The target is a DUF2442 domain-containing protein from Cupriavidus. Its binding site combines a sheet, which offers a strand edge and the side chains of Met10, Phe12, Trp22 and Arg30, with a helical stretch carrying Glu92, Leu96 and Ile100.

Target sequence: MNEAITTQVMVFTNGRIAIQLWADEGPYARLNVNLPDEAFADDEIAINWDLDDSVLKSILDLNKFQETDRVVRSGHAVCAVWKVVCPEMLQEAAQLRKQIRRHTSRRTSMSKAAMH

The starting design, a 67-residue minibinder: MDFEVLLAKGPNPILYVSLDPDDPSAGLARIYRDENGRLQIGYPDRELTAEERARLEEIAERFLAAR

Folding the sequences together gives this model.
């Protein structure tokens, strides 16, 4: 019970789910990386290559994720792909994604009207 | 500066910004508007430079609703 890592759902600005890991003393690491040039389903995440296996095992024990056979490359790094199997996390990401689209659309329209 | 921006849920939306996007284990700046509409910016690792603070304010204007 001494060093719990907790998860928090966020979204990258391209709308893709991000899972922040928190320790008691503050941000620990992001579970996944964005890789915007790779194709991912909404429930697929590319795992941060720098995380220790012990951390990954403790996260898998939360029963919110499943490992897959997929691996993707990001430059020099090789990232395992996991599936998010927690419907609540996916729903939270979808709600956040809607907020990004709403804000980006308004500001983008104003920028276009300014005539580059 | 090439910062990575994340949106998180809260009573008011919170932005988290990675000041080193190539290191997903680095600390995050936390940005939100308080009840009075004032922008609050914090970073757990060190004091922010004036340039970093200006960039984070710009990010807040772009991605963080005023209300």

The binder's first strand lies along the target's, with binder Leu7 making a backbone hydrogen bond to target Val11. Each mutant below adds several swaps to the working design, the best binder so far. All structures and binding effects here are computed, not measured.

The first mutant changes serine 18 to tyrosine, aspartate 22 to arginine, proline 24 to leucine and phenylalanine 63 to leucine. Predicted affinity is higher, and this becomes the working design. Where serine had no steady contact, Tyr18 hydrogen-bonds to target Gln20 and rests against Arg30. Leu24 keeps proline's backbone bond to that arginine, Leu63 contacts target Thr104 instead of Thr13, and Arg22 has no stable partner. Binder Asp23 also escapes the like charge of target Asp50. Tyrosine's reach and the eased repulsion may both help, though no swap is tested alone.

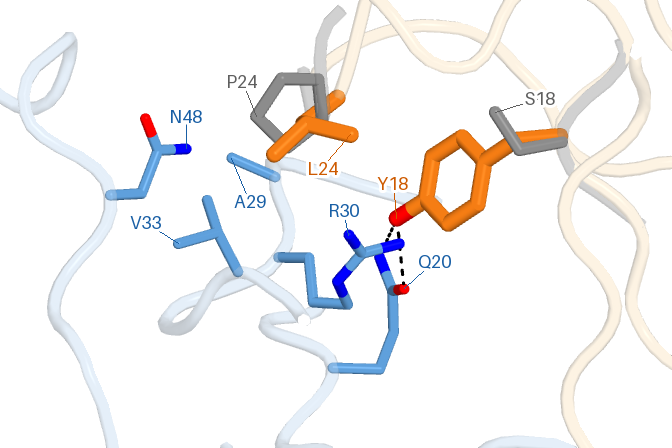
Proline 24 to leucine and serine 18 to tyrosine, old side chains gray and new ones orange, with target Gln20, Arg30 and Asn48 in blue. Throughout, dashed lines are the polar contacts of just the one model drawn; the discussion ignores those that don't recur across predictions.

Next come valine 5 to glutamate, alanine 8 to aspartate, leucine 24 to glutamate and leucine 63 to tyrosine. Predicted affinity decreases sharply. The mutant cannot be placed reliably on the target, so only the old contacts offer clues. Ala8 sits against target Met10, a greasy neighbor that probably suits a carboxylate poorly.

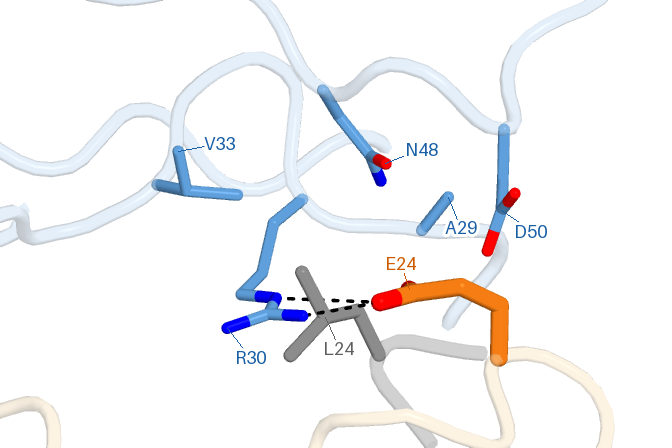
Leucine 24 to glutamate, near target Arg30, Asn48 and Asp50.

With leucine 6 to phenylalanine, leucine 7 to glutamine, alanine 8 to glutamate and tyrosine 16 to histidine, the design is far inferior by the score. Its placement is uncertain. Leu7 normally nestles against target Leu96 and Ile100, and polar replacements here and at position 8 may spoil the strand's hydrophobic fit.

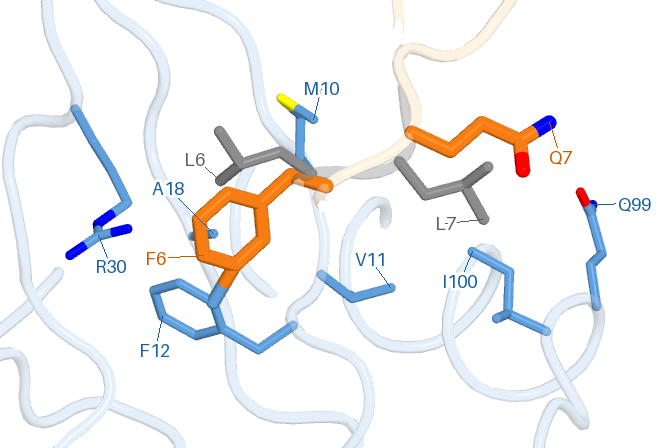
Leucine 6 to phenylalanine and leucine 7 to glutamine, with target Met10, Phe12 and Ile100.

Swapping glutamate 4 to arginine, valine 5 to isoleucine, alanine 26 to asparagine and leucine 64 to valine leaves predicted affinity much lower. No dependable complex emerges. Glu4 forms a salt bridge with target Arg30, and reversing its charge would plausibly turn attraction into repulsion.

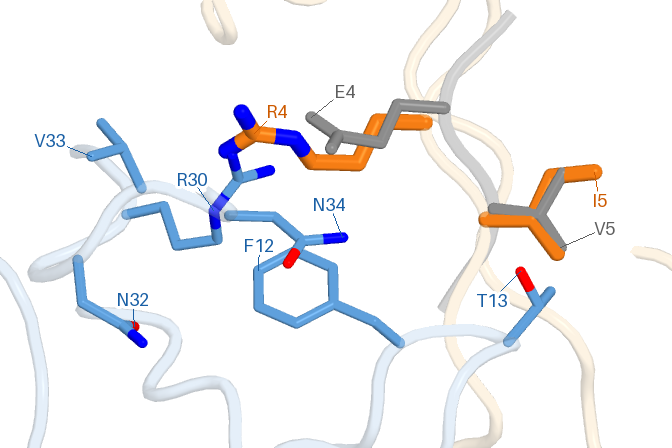
Glutamate 4 to arginine and valine 5 to isoleucine, overlaid on the earlier pose beside target Phe12, Thr13 and Arg30.

Another mutant combines glutamate 4 to methionine, leucine 7 to methionine, tyrosine 18 to threonine and leucine 63 to asparagine. Predicted affinity decreases steeply. The new contacts are unresolved, but methionine cannot form a salt bridge with target Arg30, and threonine is probably too short to reach target Gln20.

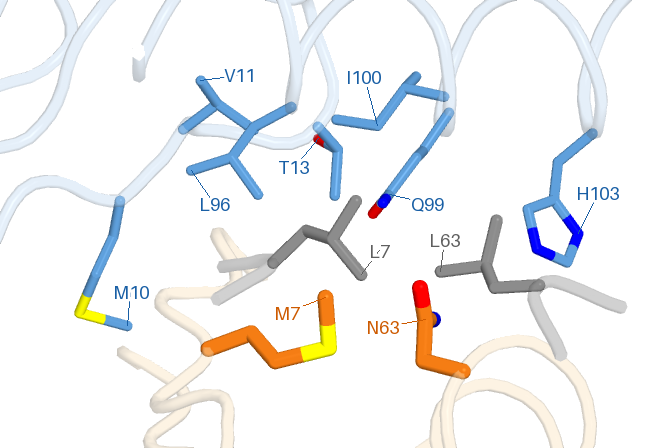
Leucine 7 to methionine and leucine 63 to asparagine, among target Val11, Leu96, Ile100 and His103.

Changing glutamate 4 to aspartate, lysine 9 to histidine, tyrosine 16 to glutamate and arginine 62 to tyrosine gives a design greatly inferior by the score. It has no trustworthy bound structure. Tyr16 covers target Met10 and Trp22, so trading its ring for a charge is one likely cost.

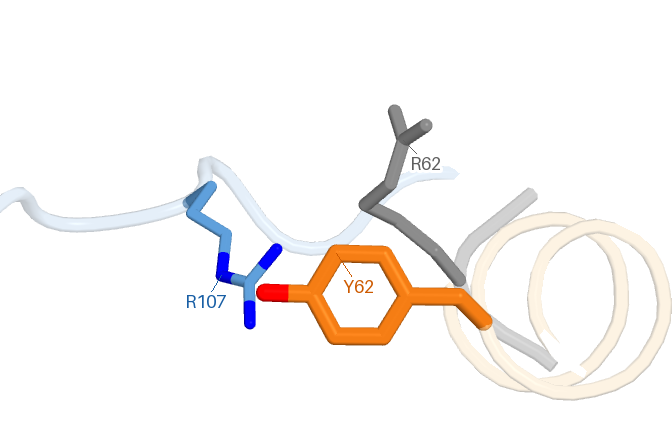
Arginine 62 to tyrosine, superimposed on the earlier pose near target Arg107.

For leucine 6 to phenylalanine, tyrosine 16 to valine, alanine 54 to glutamate and leucine 63 to phenylalanine, predicted affinity is far lower. The binding geometry is unclear. Valine is hydrophobic, but may be too small to span target Met10 and Trp22 as tyrosine does. Ala54 has no lasting contact to lose.

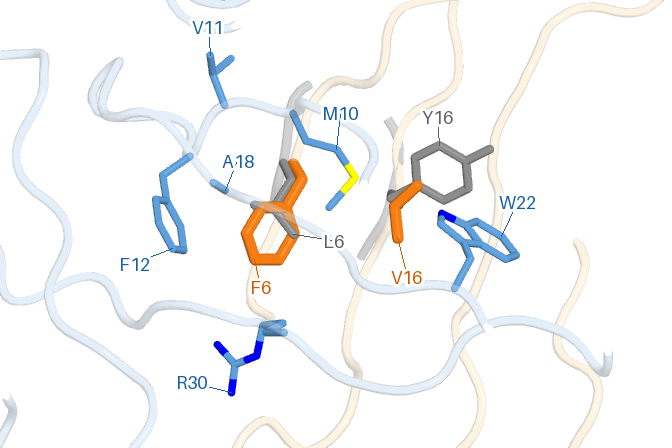
Leucine 6 to phenylalanine and tyrosine 16 to valine, beside target Met10, Phe12 and Trp22.

The next swaps are alanine 8 to histidine, tyrosine 18 to lysine, serine 25 to threonine and leucine 63 to phenylalanine. Predicted affinity decreases greatly. Without a reliable model the reasons are tentative: histidine could crowd target Met10, and lysine would bring positive charge toward target Arg30.

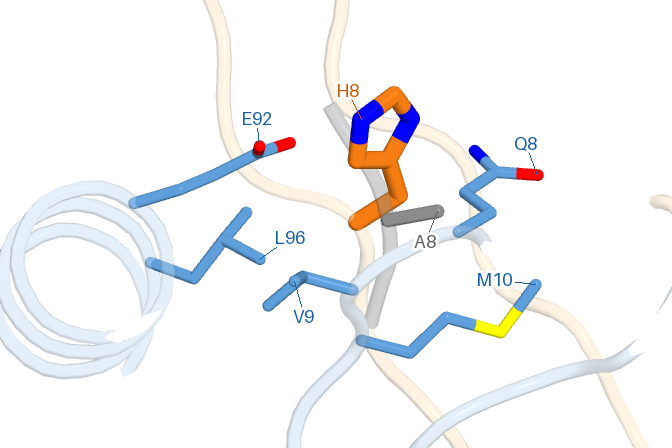
Alanine 8 to histidine, laid over the earlier pose with target Gln8, Met10 and Leu96.

A mutant carrying leucine 6 to isoleucine, alanine 8 to leucine, alanine 26 to leucine and leucine 28 to methionine is far inferior by the score. It finds no convincing placement. Every swap stays nonpolar, which suggests a problem of shape, perhaps where binder positions 6 and 8 meet target Met10.

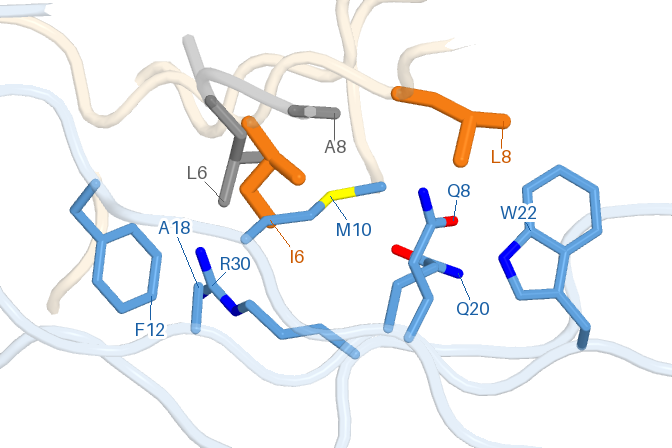
Leucine 6 to isoleucine and alanine 8 to leucine, around target Met10, Phe12 and Trp22.

Glutamate 4 to arginine now comes with leucine 7 to methionine, leucine 63 to threonine and arginine 67 to methionine. Predicted affinity is much lower. Though the pose is in doubt, the salt bridge to target Arg30 cannot survive, and flexible methionine may fit against the target's helix less snugly than Leu7.

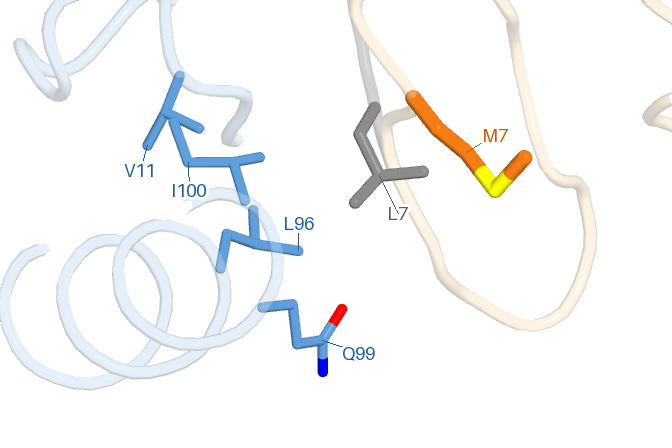
Leucine 7 to methionine, with target Val11, Leu96, Gln99 and Ile100.

After glutamate 4 to aspartate, tyrosine 16 to leucine, serine 25 to aspartate and leucine 63 to phenylalanine, predicted affinity decreases sharply. The interface is poorly defined. Aspartate keeps the charge but may fall short of target Arg30, while leucine offers target Trp22 no aromatic ring.

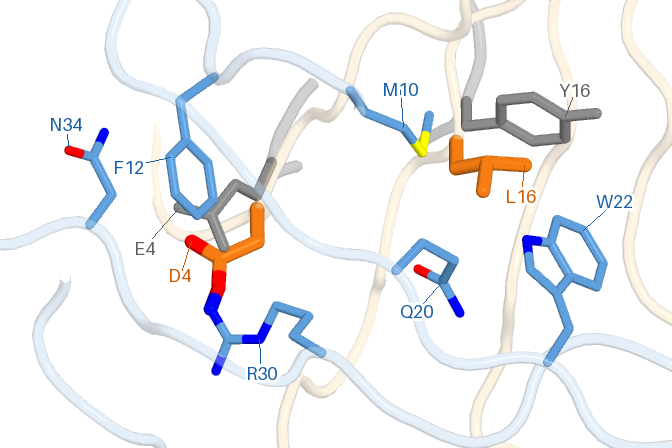
Tyrosine 16 to leucine and glutamate 4 to aspartate, near target Met10, Trp22 and Arg30.

Take leucine 6 to valine, serine 25 to threonine, alanine 26 to proline and arginine 67 to histidine. This mutant is greatly inferior by the score, with no settled binding mode. Leu6 lies on target Met10 and Phe12, while Ser25 and Ala26 only graze the target. These contacts give no clear explanation.

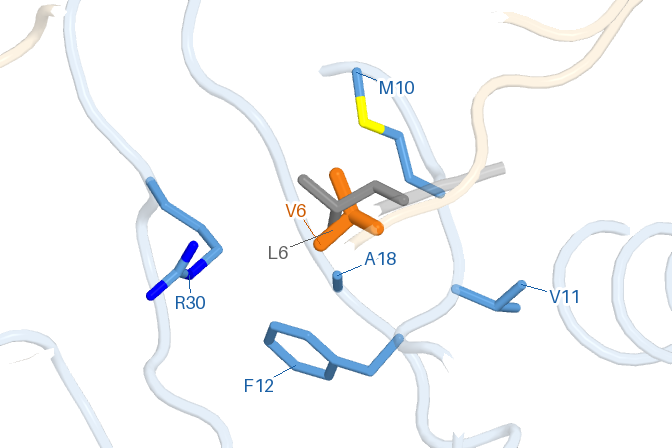
Leucine 6 to valine, beside target Met10 and Phe12.

Combining leucine 6 to phenylalanine, alanine 8 to valine, leucine 24 to methionine and alanine 26 to valine makes predicted affinity far lower. No credible complex is found. Positions 6 and 8 both adjoin target Met10, and enlarging them together could hinder strand pairing.

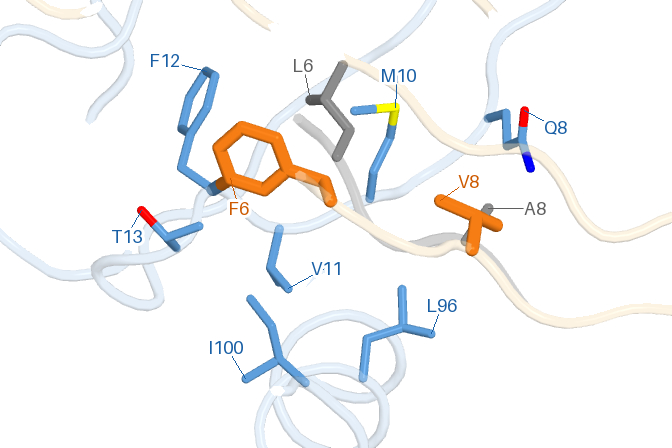
Leucine 6 to phenylalanine and alanine 8 to valine, with target Met10, Val11 and Phe12.

The following mutant has valine 5 to isoleucine, leucine 6 to isoleucine, glycine 27 to proline and alanine 65 to proline. Predicted affinity decreases steeply, and the docking is unreliable. Binder Gly27 only brushes target Pro27, but a rigid ring in its place might distort the loop. The reshaped strand could equally be responsible.

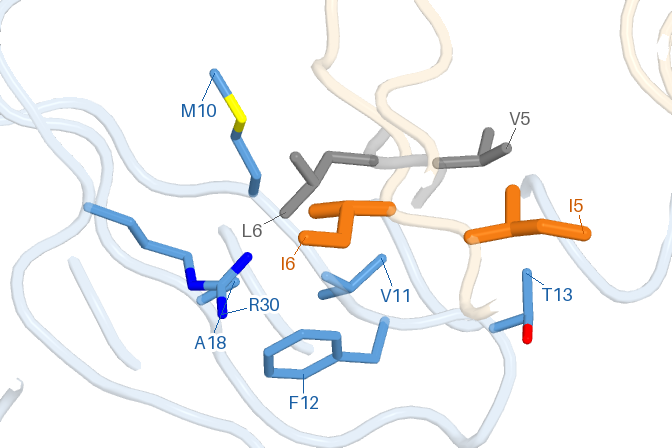
Leucine 6 to isoleucine and valine 5 to isoleucine, along target Met10, Phe12 and Thr13.

With leucine 6 to phenylalanine, proline 13 to lysine, glycine 27 to glutamate and arginine 67 to alanine, the result is far inferior by the score. Its contacts cannot be trusted. Of the old residues, only Leu6 presses firmly on the target, so crowding at target Met10 and Phe12 is plausible, as is a disturbed binder fold.

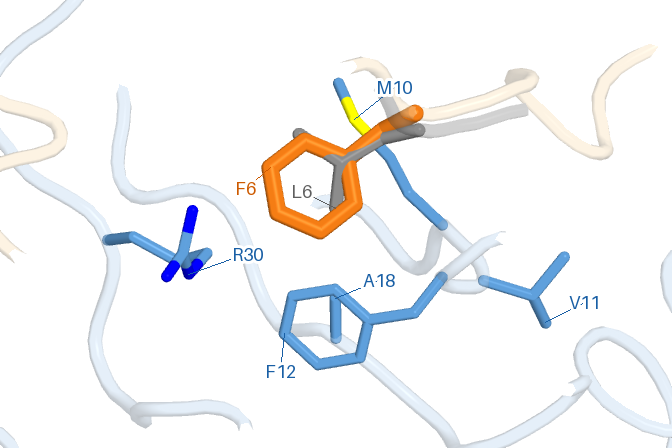
Leucine 6 to phenylalanine, mapped onto the earlier pose by target Met10 and Phe12.

Next are leucine 6 to alanine, lysine 9 to arginine, glycine 10 to aspartate and alanine 65 to proline. Predicted affinity increases, and all four swaps join the working design. Ala6 still touches target Met10 and Phe12. Where lysine only skimmed the target's helix, Arg9 forms a salt bridge with its Glu92 and leans on its Leu96. Pro65 settles against target His103, and Asp10 lightly meets target Gln8.

Unchanged residues gain too: Val5 makes a backbone hydrogen bond to target Thr13, Glu4 hydrogen-bonds to target Asn34, and Tyr18 reaches target Met10. Leu7 loses its packing against target Val11 but keeps the backbone bond. Alanine's tiny side chain may let the strands pair more fully, although the credit belongs to the whole set.

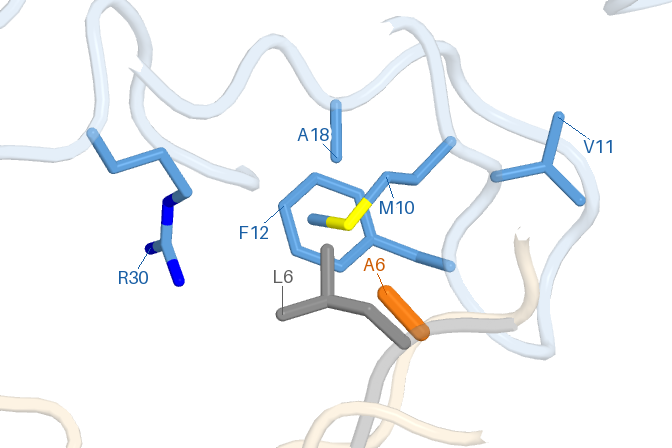
Leucine 6 to alanine, beside target Met10, Val11 and Phe12.

On this new background, leucine 7 to proline, arginine 62 to glutamate, leucine 63 to glutamate and arginine 67 to histidine leave predicted affinity much lower. The pose is uncertain. Proline lacks a backbone NH and fits strands poorly, so it probably disrupts pairing with target Val11, outweighing any benefit from an acid near target Arg107.

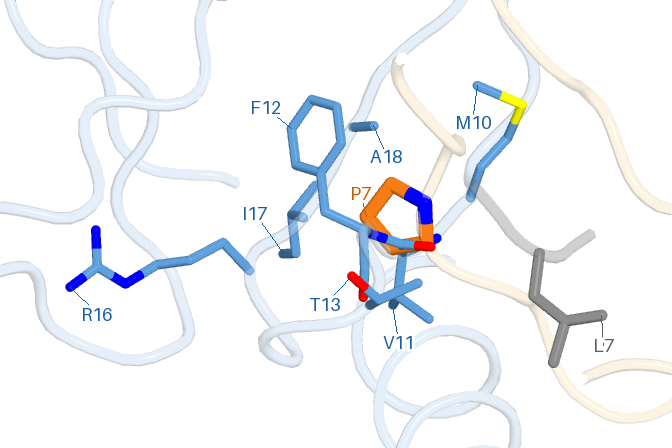
Leucine 7 to proline, overlaid on the earlier pose along target Met10, Val11 and Phe12.

Swapping tyrosine 16 to histidine, tyrosine 18 to asparagine, leucine 24 to glutamate and arginine 62 to isoleucine yields a mutant far inferior by the score. His16 retains contact with target Met10 and Trp22, but Asn18 loses target Met10 and the hydrogen bond to Gln20, and hardly reaches Arg30. Glu24 gives up the backbone bond to target Arg30 and sits by the like charge of target Asp50. Glu4 also loses its bond to target Asn34. These costs apparently outweigh relieving the repulsion with target Arg107 and adding a hydrogen bond from Arg9 to target Gln95.

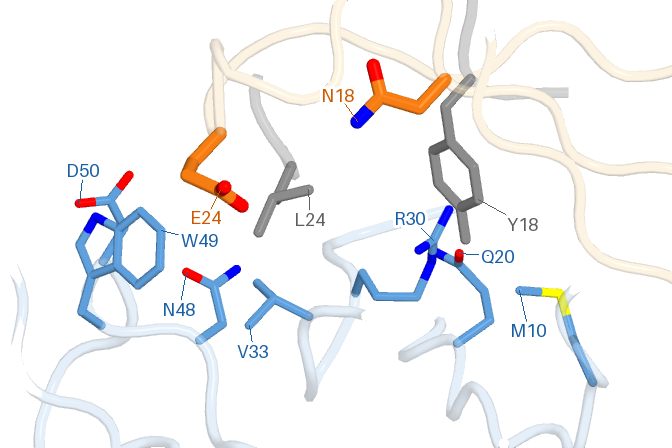
Leucine 24 to glutamate and tyrosine 18 to asparagine, with target Gln20, Arg30 and Asp50.

Another set brings valine 5 to alanine, leucine 7 to glutamate, alanine 8 to leucine and proline 13 to lysine. Predicted affinity decreases greatly. No firm placement results, but glutamate would likely be costly to bury against target Leu96 and Ile100, and leucine may be too bulky beside target Met10.

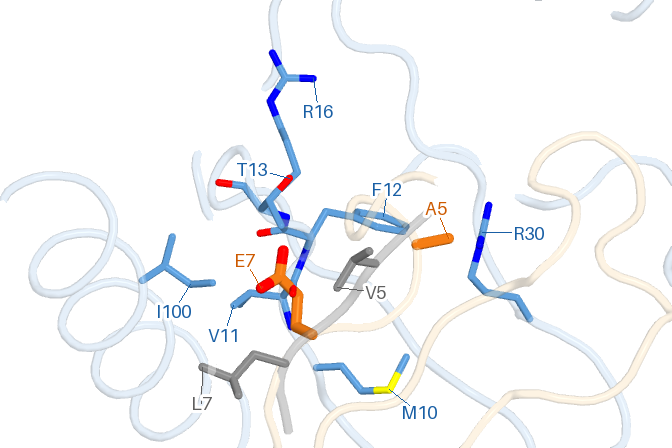
Leucine 7 to glutamate and valine 5 to alanine, superimposed on the earlier pose near target Val11, Thr13 and Ile100.

The best design overall carries Tyr18, Arg22, Leu24 and Leu63 from the first mutant, plus the later Ala6, Arg9, Asp10 and Pro65. Its predicted affinity is far higher than the starting design's, and its interface is modelled with confidence.

Final sequence: MDFEVALARDPNPILYVYLDPRDLSAGLARIYRDENGRLQIGYPDRELTAEERARLEEIAERLLPAR

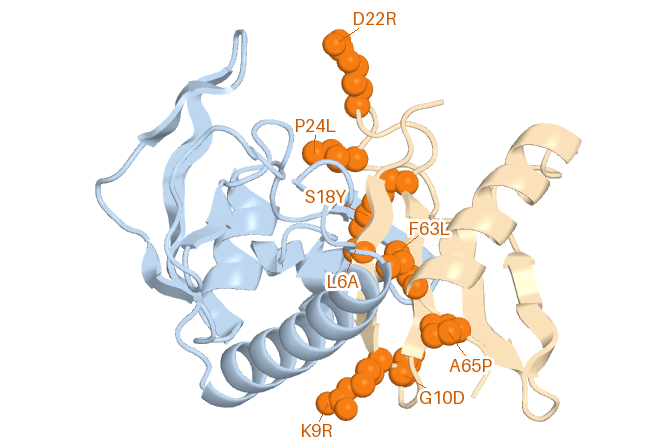
The whole final complex, with the target pale blue, the binder pale orange and side chains that differ from the start as orange spheres.

Because the swaps come in groups, preferences at single positions remain inferences. The predictions favor a binder strand whose Val5 and Leu7 pair through the backbone with target Thr13 and Val11. Along it, they favor small alanines at 6 and 8 beside target Met10, leucine at 7 against the target's helix, and long, complementary charges at the ends: Glu4 for target Arg30 and Arg9 for target Glu92. Beyond the strand, they favor tyrosines at 16 and 18 covering the target's sheet, a nonpolar residue at 24 that keeps the backbone bond to target Arg30, and possibly proline at 65 against target His103.

The predictions argue against proline or polar residues at 7, bulky side chains at 6 and 8, loss of glutamate at 4 or of either tyrosine, and an acid at 24 near target Asp50.